User: What are the target and the starting antibody?

Expert: The target is an acyl carrier protein from an unclassified Streptomyces: MNSENALEAITQVIRQLSEEQDQPIDHDTRLNEDLGLDSLSQIEVITSVEKLLSLTVPDDQVAKIRTVGDIVTVVLALSR

The starting Fv, numbered sequentially along each chain, is: VH: EVQLQESGPSLVKPSQTLSLTCSVTGDSVTSIGVSWIRKFPGNKLEYMGYINRKGKPSYHPSLKSRISITRDTSKNQHYLQLSSVTTEDTATYYCANFRRHYWGEGTLVTVSA VL: DIVLTQSPATLSVTPGDSVSLSCRASQSVFTQLHWYQQKSHESPRLLIKYASTLESGIPSRFSGSGSGTDFTLSINSVETEDFGMYFCQQSMKFPRTFGGGTKLEIK

Here is the predicted structure of the unmutated complex.
Amino acid sequence: MNSENALEAITQVIRQLSEEQDQPIDHDTRLNEDLGLDSLSQIEVITSVEKLLSLTVPDDQVAKIRTVGDIVTVVLALSR
Amino acid sequence: EVQLQESGPSLVKPSQTLSLTCSVTGDSVTSIGVSWIRKFPGNKLEYMGYINRKGKPSYHPSLKSRISITRDTSKNQHYLQLSSVTTEDTATYYCANFRRHYWGEGTLVTVSA
Amino acid sequence: DIVLTQSPATLSVTPGDSVSLSCRASQSVFTQLHWYQQKSHESPRLLIKYASTLESGIPSRFSGSGSGTDFTLSINSVETEDFGMYFCQQSMKFPRTFGGGTKLEIK
Repeated sequence: MNSENALEAITQVIRQLSEEQDQPIDHDTRLNEDLGLDSLSQIEVITSVEKLLSLTVPDDQVAKIRTVGDIVTVVLALSR
Repeated sequence: EVQLQESGPSLVKPSQTLSLTCSVTGDSVTSIGVSWIRKFPGNKLEYMGYINRKGKPSYHPSLKSRISITRDTSKNQHYLQLSSVTTEDTATYYCANFRRHYWGEGTLVTVSA
Repeated sequence: DIVLTQSPATLSVTPGDSVSLSCRASQSVFTQLHWYQQKSHESPRLLIKYASTLESGIPSRFSGSGSGTDFTLSINSVETEDFGMYFCQQSMKFPRTFGGGTKLEIK
């Protein structure tokens, strides 16, 4: 799993869940401020990414996620 | 029932600025974002840009130097401006929302000397 | 930008025929591929979202398949109301892009 493949997987989940369907997405994109995702929707994104990639993100890591790049970082660390 | 309606001049001269309005009824411009799309003669569709629910625009890179997308929350309208037009900008212009699947009726703009 | 190539450009059929329309992407869009119909003097109408999900209110004779780069819209037993233009659209990468369209016309 590389950074680009992780970004692509996360992006397809976001495209299905965000009200900001056309917002450009890169590593710096903020889940709340740019994508309009509230706390519950952010958890839904993370849960859907976990299912898609067969990963489990620890709860304390979930609490620190603010950007798309934060999810990429966590996913890469968990996939070794 | 949400409706989007484009309006503006149907004829614009080369080098002028094309200005269009997308009027929103049945919802607020602070509750939905809007994309602008155009269809050229020959049925080619081009995505032009997006303004999100907080009023922040994002533009197609090829248009970035000439395009401005804005809104007026008190009038419940979005606006498209495209500067320095040429005859290649002749198209039917639409406003749309792809999350909720709303499209305006489209408005034909002809750029002609 | 992701280029979407539709084929054929024109498809001439008799009502009752079954047809397939092709859309090929220049890079993977996963399942972020949507199909629209546009009749003369009308705005585009969403038929299929996310490659294979039928939009509410669309007749079941329409179906979609594919993932990655190769996608198909199928119309089983074409009806006279189905004639018009068909476009694919990708939503994986900003900006959204559209295919060049397939015109479905009466033979």

User: Where is the site?

Expert: It spans a helical stretch of the target from Glu8 to Leu17, an acidic loop from Ser18 to Pro24, and a patch from Asn32 to Gly36. The light chain mainly faces the helix, and the heavy chain the loop. All structures and effects on binding here come from computation, not experiment. Each round is compared with the parent, the best design so far.

User: What does heavy-chain Y50F/N52T/K56A do?

Expert: It is predicted to be harmful. In the parent, these CDR-H2 residues hydrogen-bond to target Glu20 and Gln23 and form a salt bridge with Asp34. Losing those polar links may matter, but the variant has no reliable placement, so the cause is uncertain.

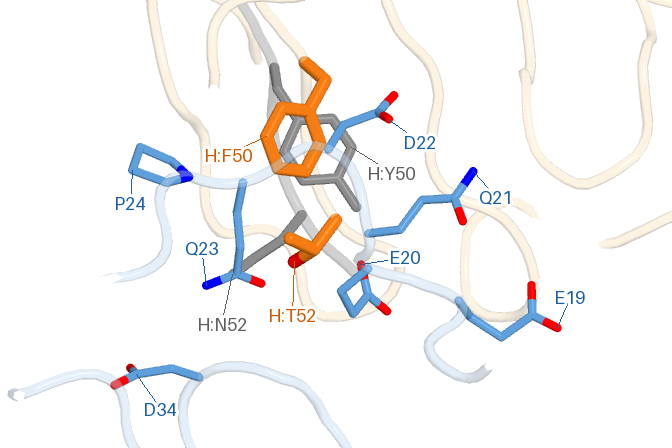
Heavy-chain Y50F/N52T near target Glu20, Gln23 and Asp34, with old side chains gray, new ones orange and target residues blue. Each close-up shows one of several predicted models, with close polar atoms joined by dashes; the description keeps to bonds found in a majority of the models.

User: What about heavy-chain S58I/R99T with light-chain F94S?

Expert: This underperforms badly in silico. Heavy-chain Ser58 and light-chain Phe94 originally rest against target Pro24, while heavy-chain Arg99 pairs with target Glu19. The new complex cannot be modelled with confidence, and no single substitution can be blamed.

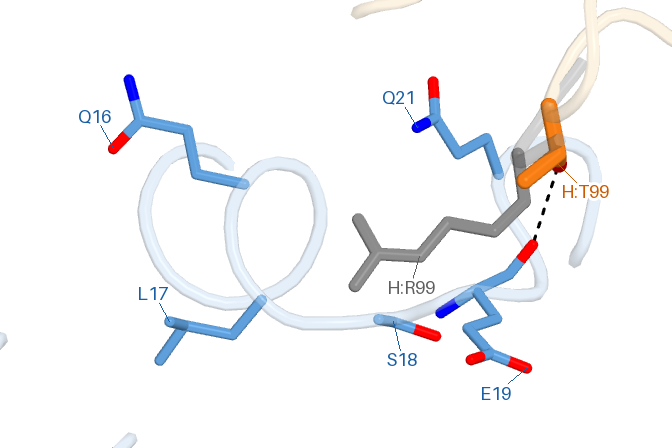
Heavy-chain R99T near target Gln16, Glu19 and Gln21.

User: And light-chain T31S?

Expert: It is predicted to be harmless, with no gain. This CDR-L1 threonine only grazes target Gln16, and serine makes no lasting contact, so there seems little to lose.

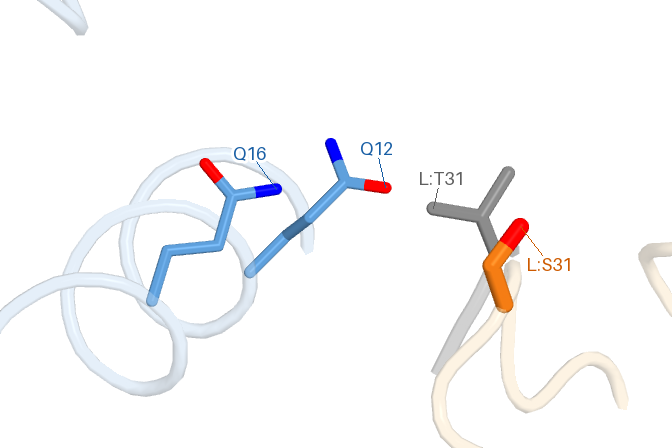
Light-chain T31S near target Gln12 and Gln16.

User: Does light-chain T31K differ?

Expert: Predicted binding is again about unchanged. Despite its length and charge, lysine finds no stable partner on the target. The starting design remains the parent.

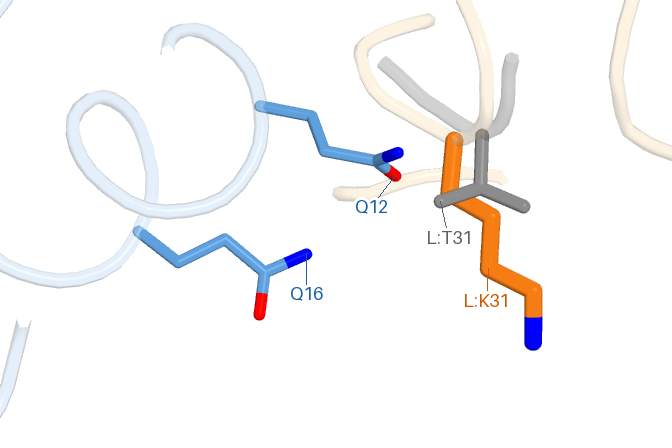
Light-chain T31K beside target Gln12 and Gln16.

User: How does light-chain Q32I fare?

Expert: The variant is predicted to bind much more tightly and becomes the parent. The CDR-L1 glutamine hydrogen-bonds to the backbone of target Gln12 and leans on Arg15. Isoleucine gives up that bond but lies against both Arg15 and Gln16. Their side chains have nonpolar stems, which probably suit a branched hydrophobic neighbor.

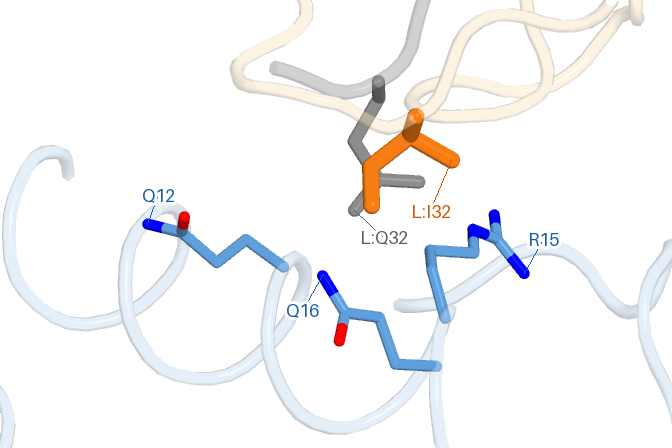
Light-chain Q32I with target Gln12, Arg15 and Gln16.

User: What happens with heavy-chain S58Y?

Expert: It performs about like the parent in silico and is not kept. Tyrosine retains serine's contact with target Pro24, and also touches and hydrogen-bonds to Gln23. The contacts do not explain why this brings no gain.

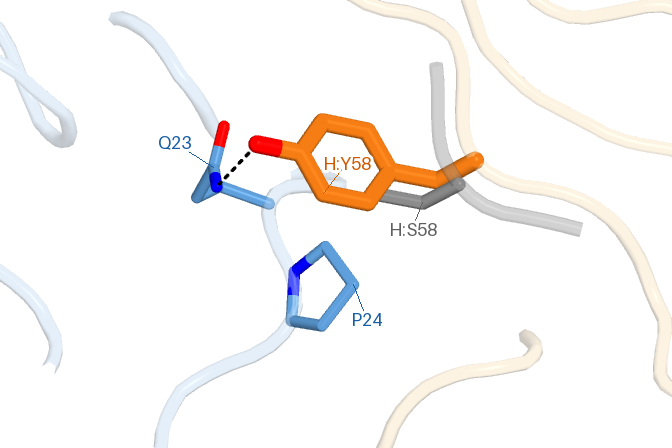
Heavy-chain S58Y near target Gln23 and Pro24.

User: And light-chain I32A?

Expert: This is predicted to be very harmful. Isoleucine's contacts with target Arg15 and Gln16 vanish, and alanine makes no steady replacement. Being nonpolar is apparently not enough: the side chain must also reach the helix.

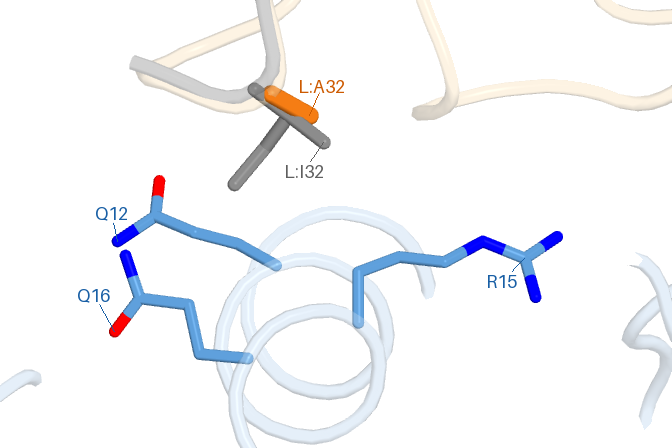
Light-chain I32A facing target Gln12, Arg15 and Gln16.

User: What of heavy-chain R53K with light-chain Y50W/F94S?

Expert: The combination is predicted to bind far more weakly. In the heavy chain, Lys53 loses arginine's salt bridge to target Glu20, and Arg99 loses its own to target Glu19. Light-chain Trp50 still touches target Gln16 but lacks tyrosine's hydrogen bonds to the Arg15 backbone and Gln21. Light-chain Ser94 adds bonds to target Arg15 and the loop backbone, apparently too little to compensate. The individual effects cannot be separated.

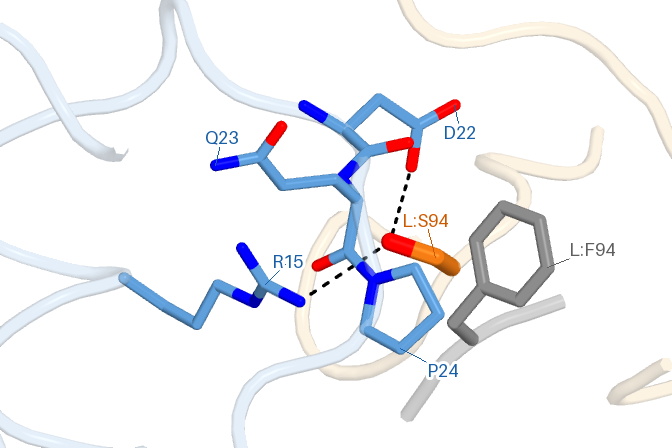
Light-chain F94S among target Arg15, Asp22, Gln23 and Pro24.

User: How about heavy-chain K54R with light-chain I32Q/M92Q?

Expert: It underperforms in silico. Heavy-chain Arg54 gains a bond to the target's Glu33 backbone. In the light chain, Gln32 loses contact with target Gln16, while Gln92 trades methionine's packing against target Glu8 and Thr11 for a bond to the Glu8 backbone. Undoing the helpful Q32I probably contributes, though this round does not isolate it.

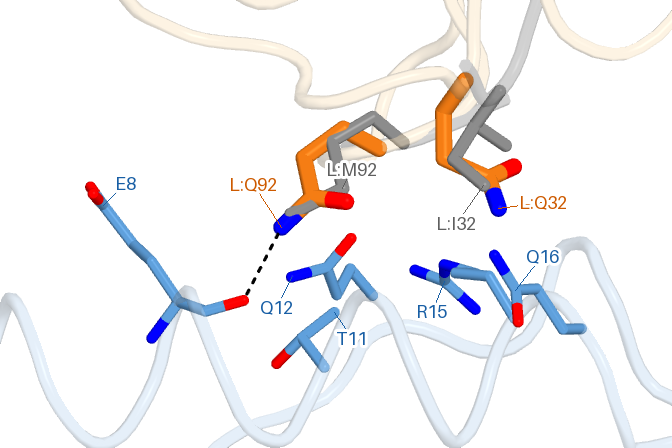
Light-chain I32Q/M92Q along target Glu8, Thr11, Gln12, Arg15 and Gln16.

User: And heavy-chain R99H with light-chain F30S/F94M?

Expert: The set is predicted to be strongly harmful. It removes the heavy-chain arginine paired with target Glu19, along with light-chain rings resting on target Glu8, Gln12 and Pro24. No dependable bound arrangement emerges, leaving open which loss matters.

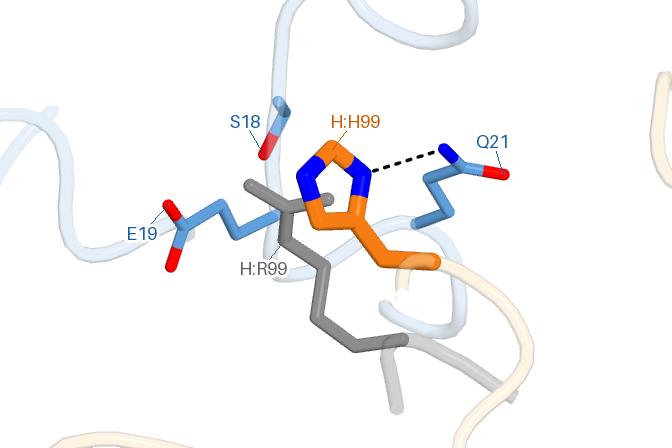
Heavy-chain R99H near target Ser18, Glu19 and Gln21.

User: What does light-chain Y50V do?

Expert: The variant is predicted to bind more weakly. Valine at this CDR-L2 position still meets target Gln16 but cannot make tyrosine's hydrogen bonds to the Arg15 backbone and Gln21. Tryptophan loses them too, suggesting that the hydroxyl and its reach matter.

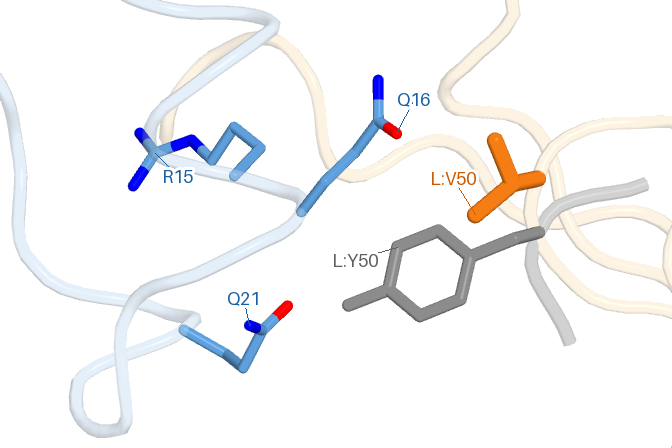
Light-chain Y50V near target Arg15, Gln16 and Gln21.

User: What about heavy-chain R53F/K54N/R99G?

Expert: This outperforms the parent in silico and replaces it. In CDR-H2, Phe53 gives up arginine's salt bridge to target Glu20 and settles against Gln21, Leu35 and Gly36. Heavy-chain Asn54 bonds to the backbone of target Glu33, which lysine only brushes. In CDR-H3, Gly99 swaps a salt bridge to target Glu19 for a backbone-to-backbone hydrogen bond, and Arg100 switches from target Glu19 to Glu20.

Nonpolar contact and backbone bonds may outweigh the lost charge pairs, but the credit belongs to the set. Heavy-chain Arg99, also replaced in two harmful combinations, is evidently dispensable here.

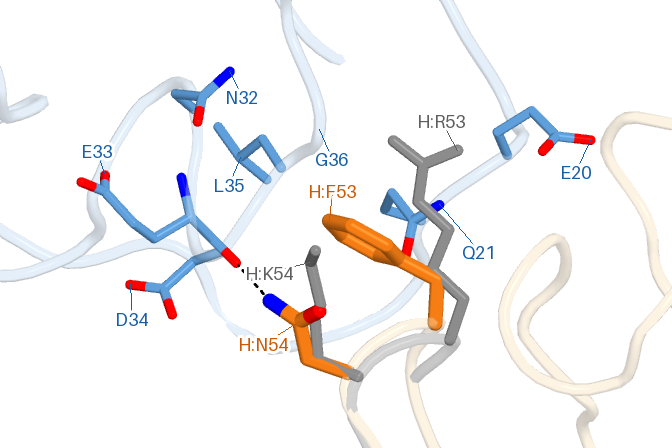
Heavy-chain R53F/K54N near target Glu20, Gln21, Glu33, Leu35 and Gly36.

User: And heavy-chain F98L?

Expert: It is predicted to be harmless but no improvement. The CDR-H3 phenylalanine only skims target Glu19 and Asp22, and leucine skims just Asp22. Heavy-chain Gly99 loses its backbone bond to target Glu19 at no evident cost.

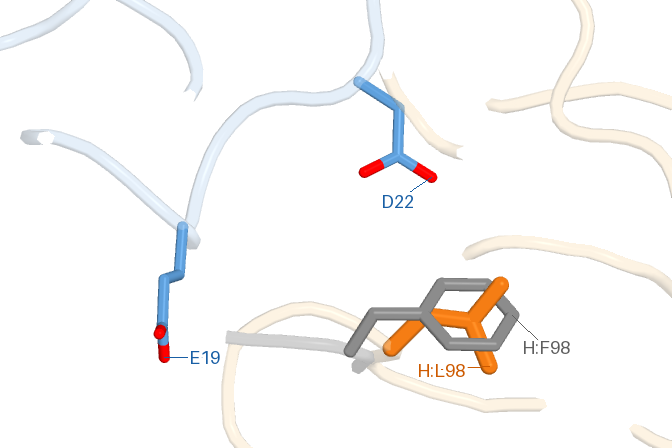
Heavy-chain F98L near target Glu19 and Asp22.

User: How does heavy-chain N52R fare?

Expert: Far weaker binding is predicted. Asparagine sits lightly against target Gln21, Gln23 and Asp34. Arginine might seem suited to an acidic surface, yet it may be too bulky here. That remains a guess, since the variant cannot be placed reliably.

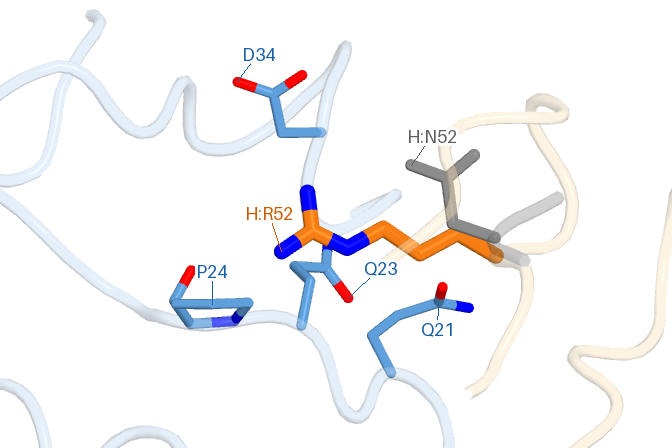
Heavy-chain N52R, laid onto the parent's pose, near target Gln21, Gln23, Pro24 and Asp34.

User: What happens with light-chain S91Y?

Expert: It roughly matches the parent in silico and is not carried forward. This CDR-L3 position keeps its backbone bond to target Arg15, while tyrosine adds contact with Arg15, Glu19 and Asp22 and bonds to the Ser18 and Gln21 backbones. Heavy-chain Arg100 loses its salt bridge to target Glu20, which may offset those gains.

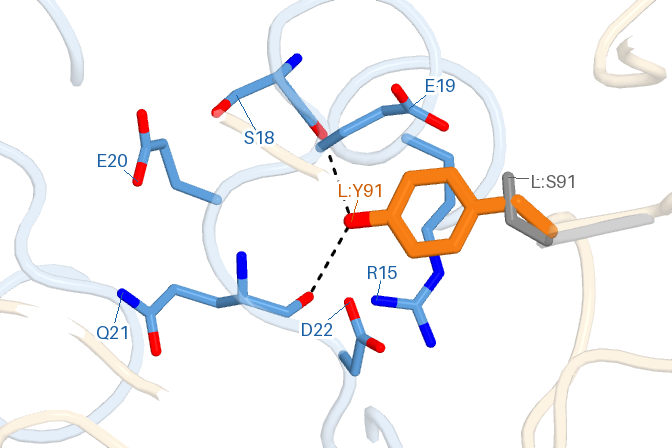
Light-chain S91Y among target Arg15, Ser18, Glu19, Gln21 and Asp22.

User: And heavy-chain Y50K?

Expert: It is predicted to be helpful and gives a new parent. Tyrosine lies along target Gln21, Asp22 and Gln23 and bonds to Gln21 and the Glu20 backbone. Lysine keeps the backbone bond and forms a salt bridge with Asp22, plausibly a better match for that carboxylate.

Nearby contacts shift too. Heavy-chain Phe98 and light-chain His34 now meet target Glu19, while heavy-chain Ser35, Gly99 and Arg100 lose their links to the target's loop.

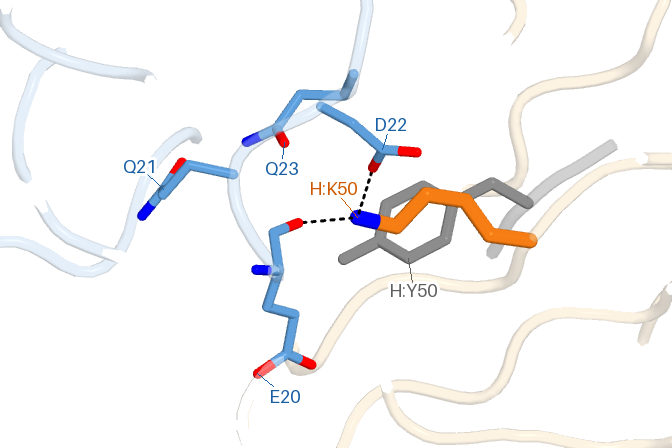
Heavy-chain Y50K beside target Glu20, Gln21, Asp22 and Gln23.

User: Which design is best overall?

Expert: The one carrying light-chain Q32I and heavy-chain Y50K/R53F/K54N/R99G. It has a confidently modelled interface and is predicted to bind much more tightly than the start.

Its sequence is: VH: EVQLQESGPSLVKPSQTLSLTCSVTGDSVTSIGVSWIRKFPGNKLEYMGKINFNGKPSYHPSLKSRISITRDTSKNQHYLQLSSVTTEDTATYYCANFGRHYWGEGTLVTVSA VL: DIVLTQSPATLSVTPGDSVSLSCRASQSVFTILHWYQQKSHESPRLLIKYASTLESGIPSRFSGSGSGTDFTLSINSVETEDFGMYFCQQSMKFPRTFGGGTKLEIK

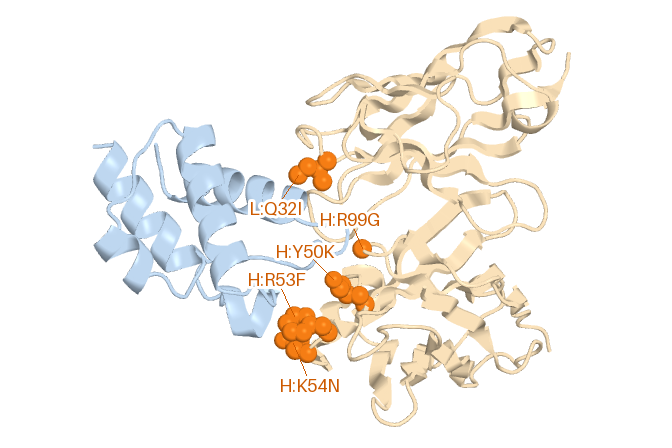
The whole final complex, with the target pale blue, the binder pale orange and side chains that differ from the start as orange spheres.

User: So what does this target want from a binder?

Expert: Against its helix around Arg15 and Gln16, the predictions favor a hydrophobic side chain with enough reach at light-chain position 32, and tyrosine at light-chain 50 for hydrogen bonding. Light-chain Phe30, Met92 and Phe94 supply further packing, though none is varied alone.

At target Asp22, they favor positive partners: heavy-chain Lys50 alongside light-chain Arg96. Toward target Glu33 to Gly36, they favor heavy-chain Phe53 and Asn54, introduced together with Gly99, and the compact Asn52.

They disfavor alanine or glutamine at light-chain 32, valine at light-chain 50 and arginine at heavy-chain 52. Light-chain 31 and 91 and heavy-chain 58 and 98 tolerate the substitutions tried without predicted gain. Extra contacts or positive charge alone are not enough, and placement seems to decide their value.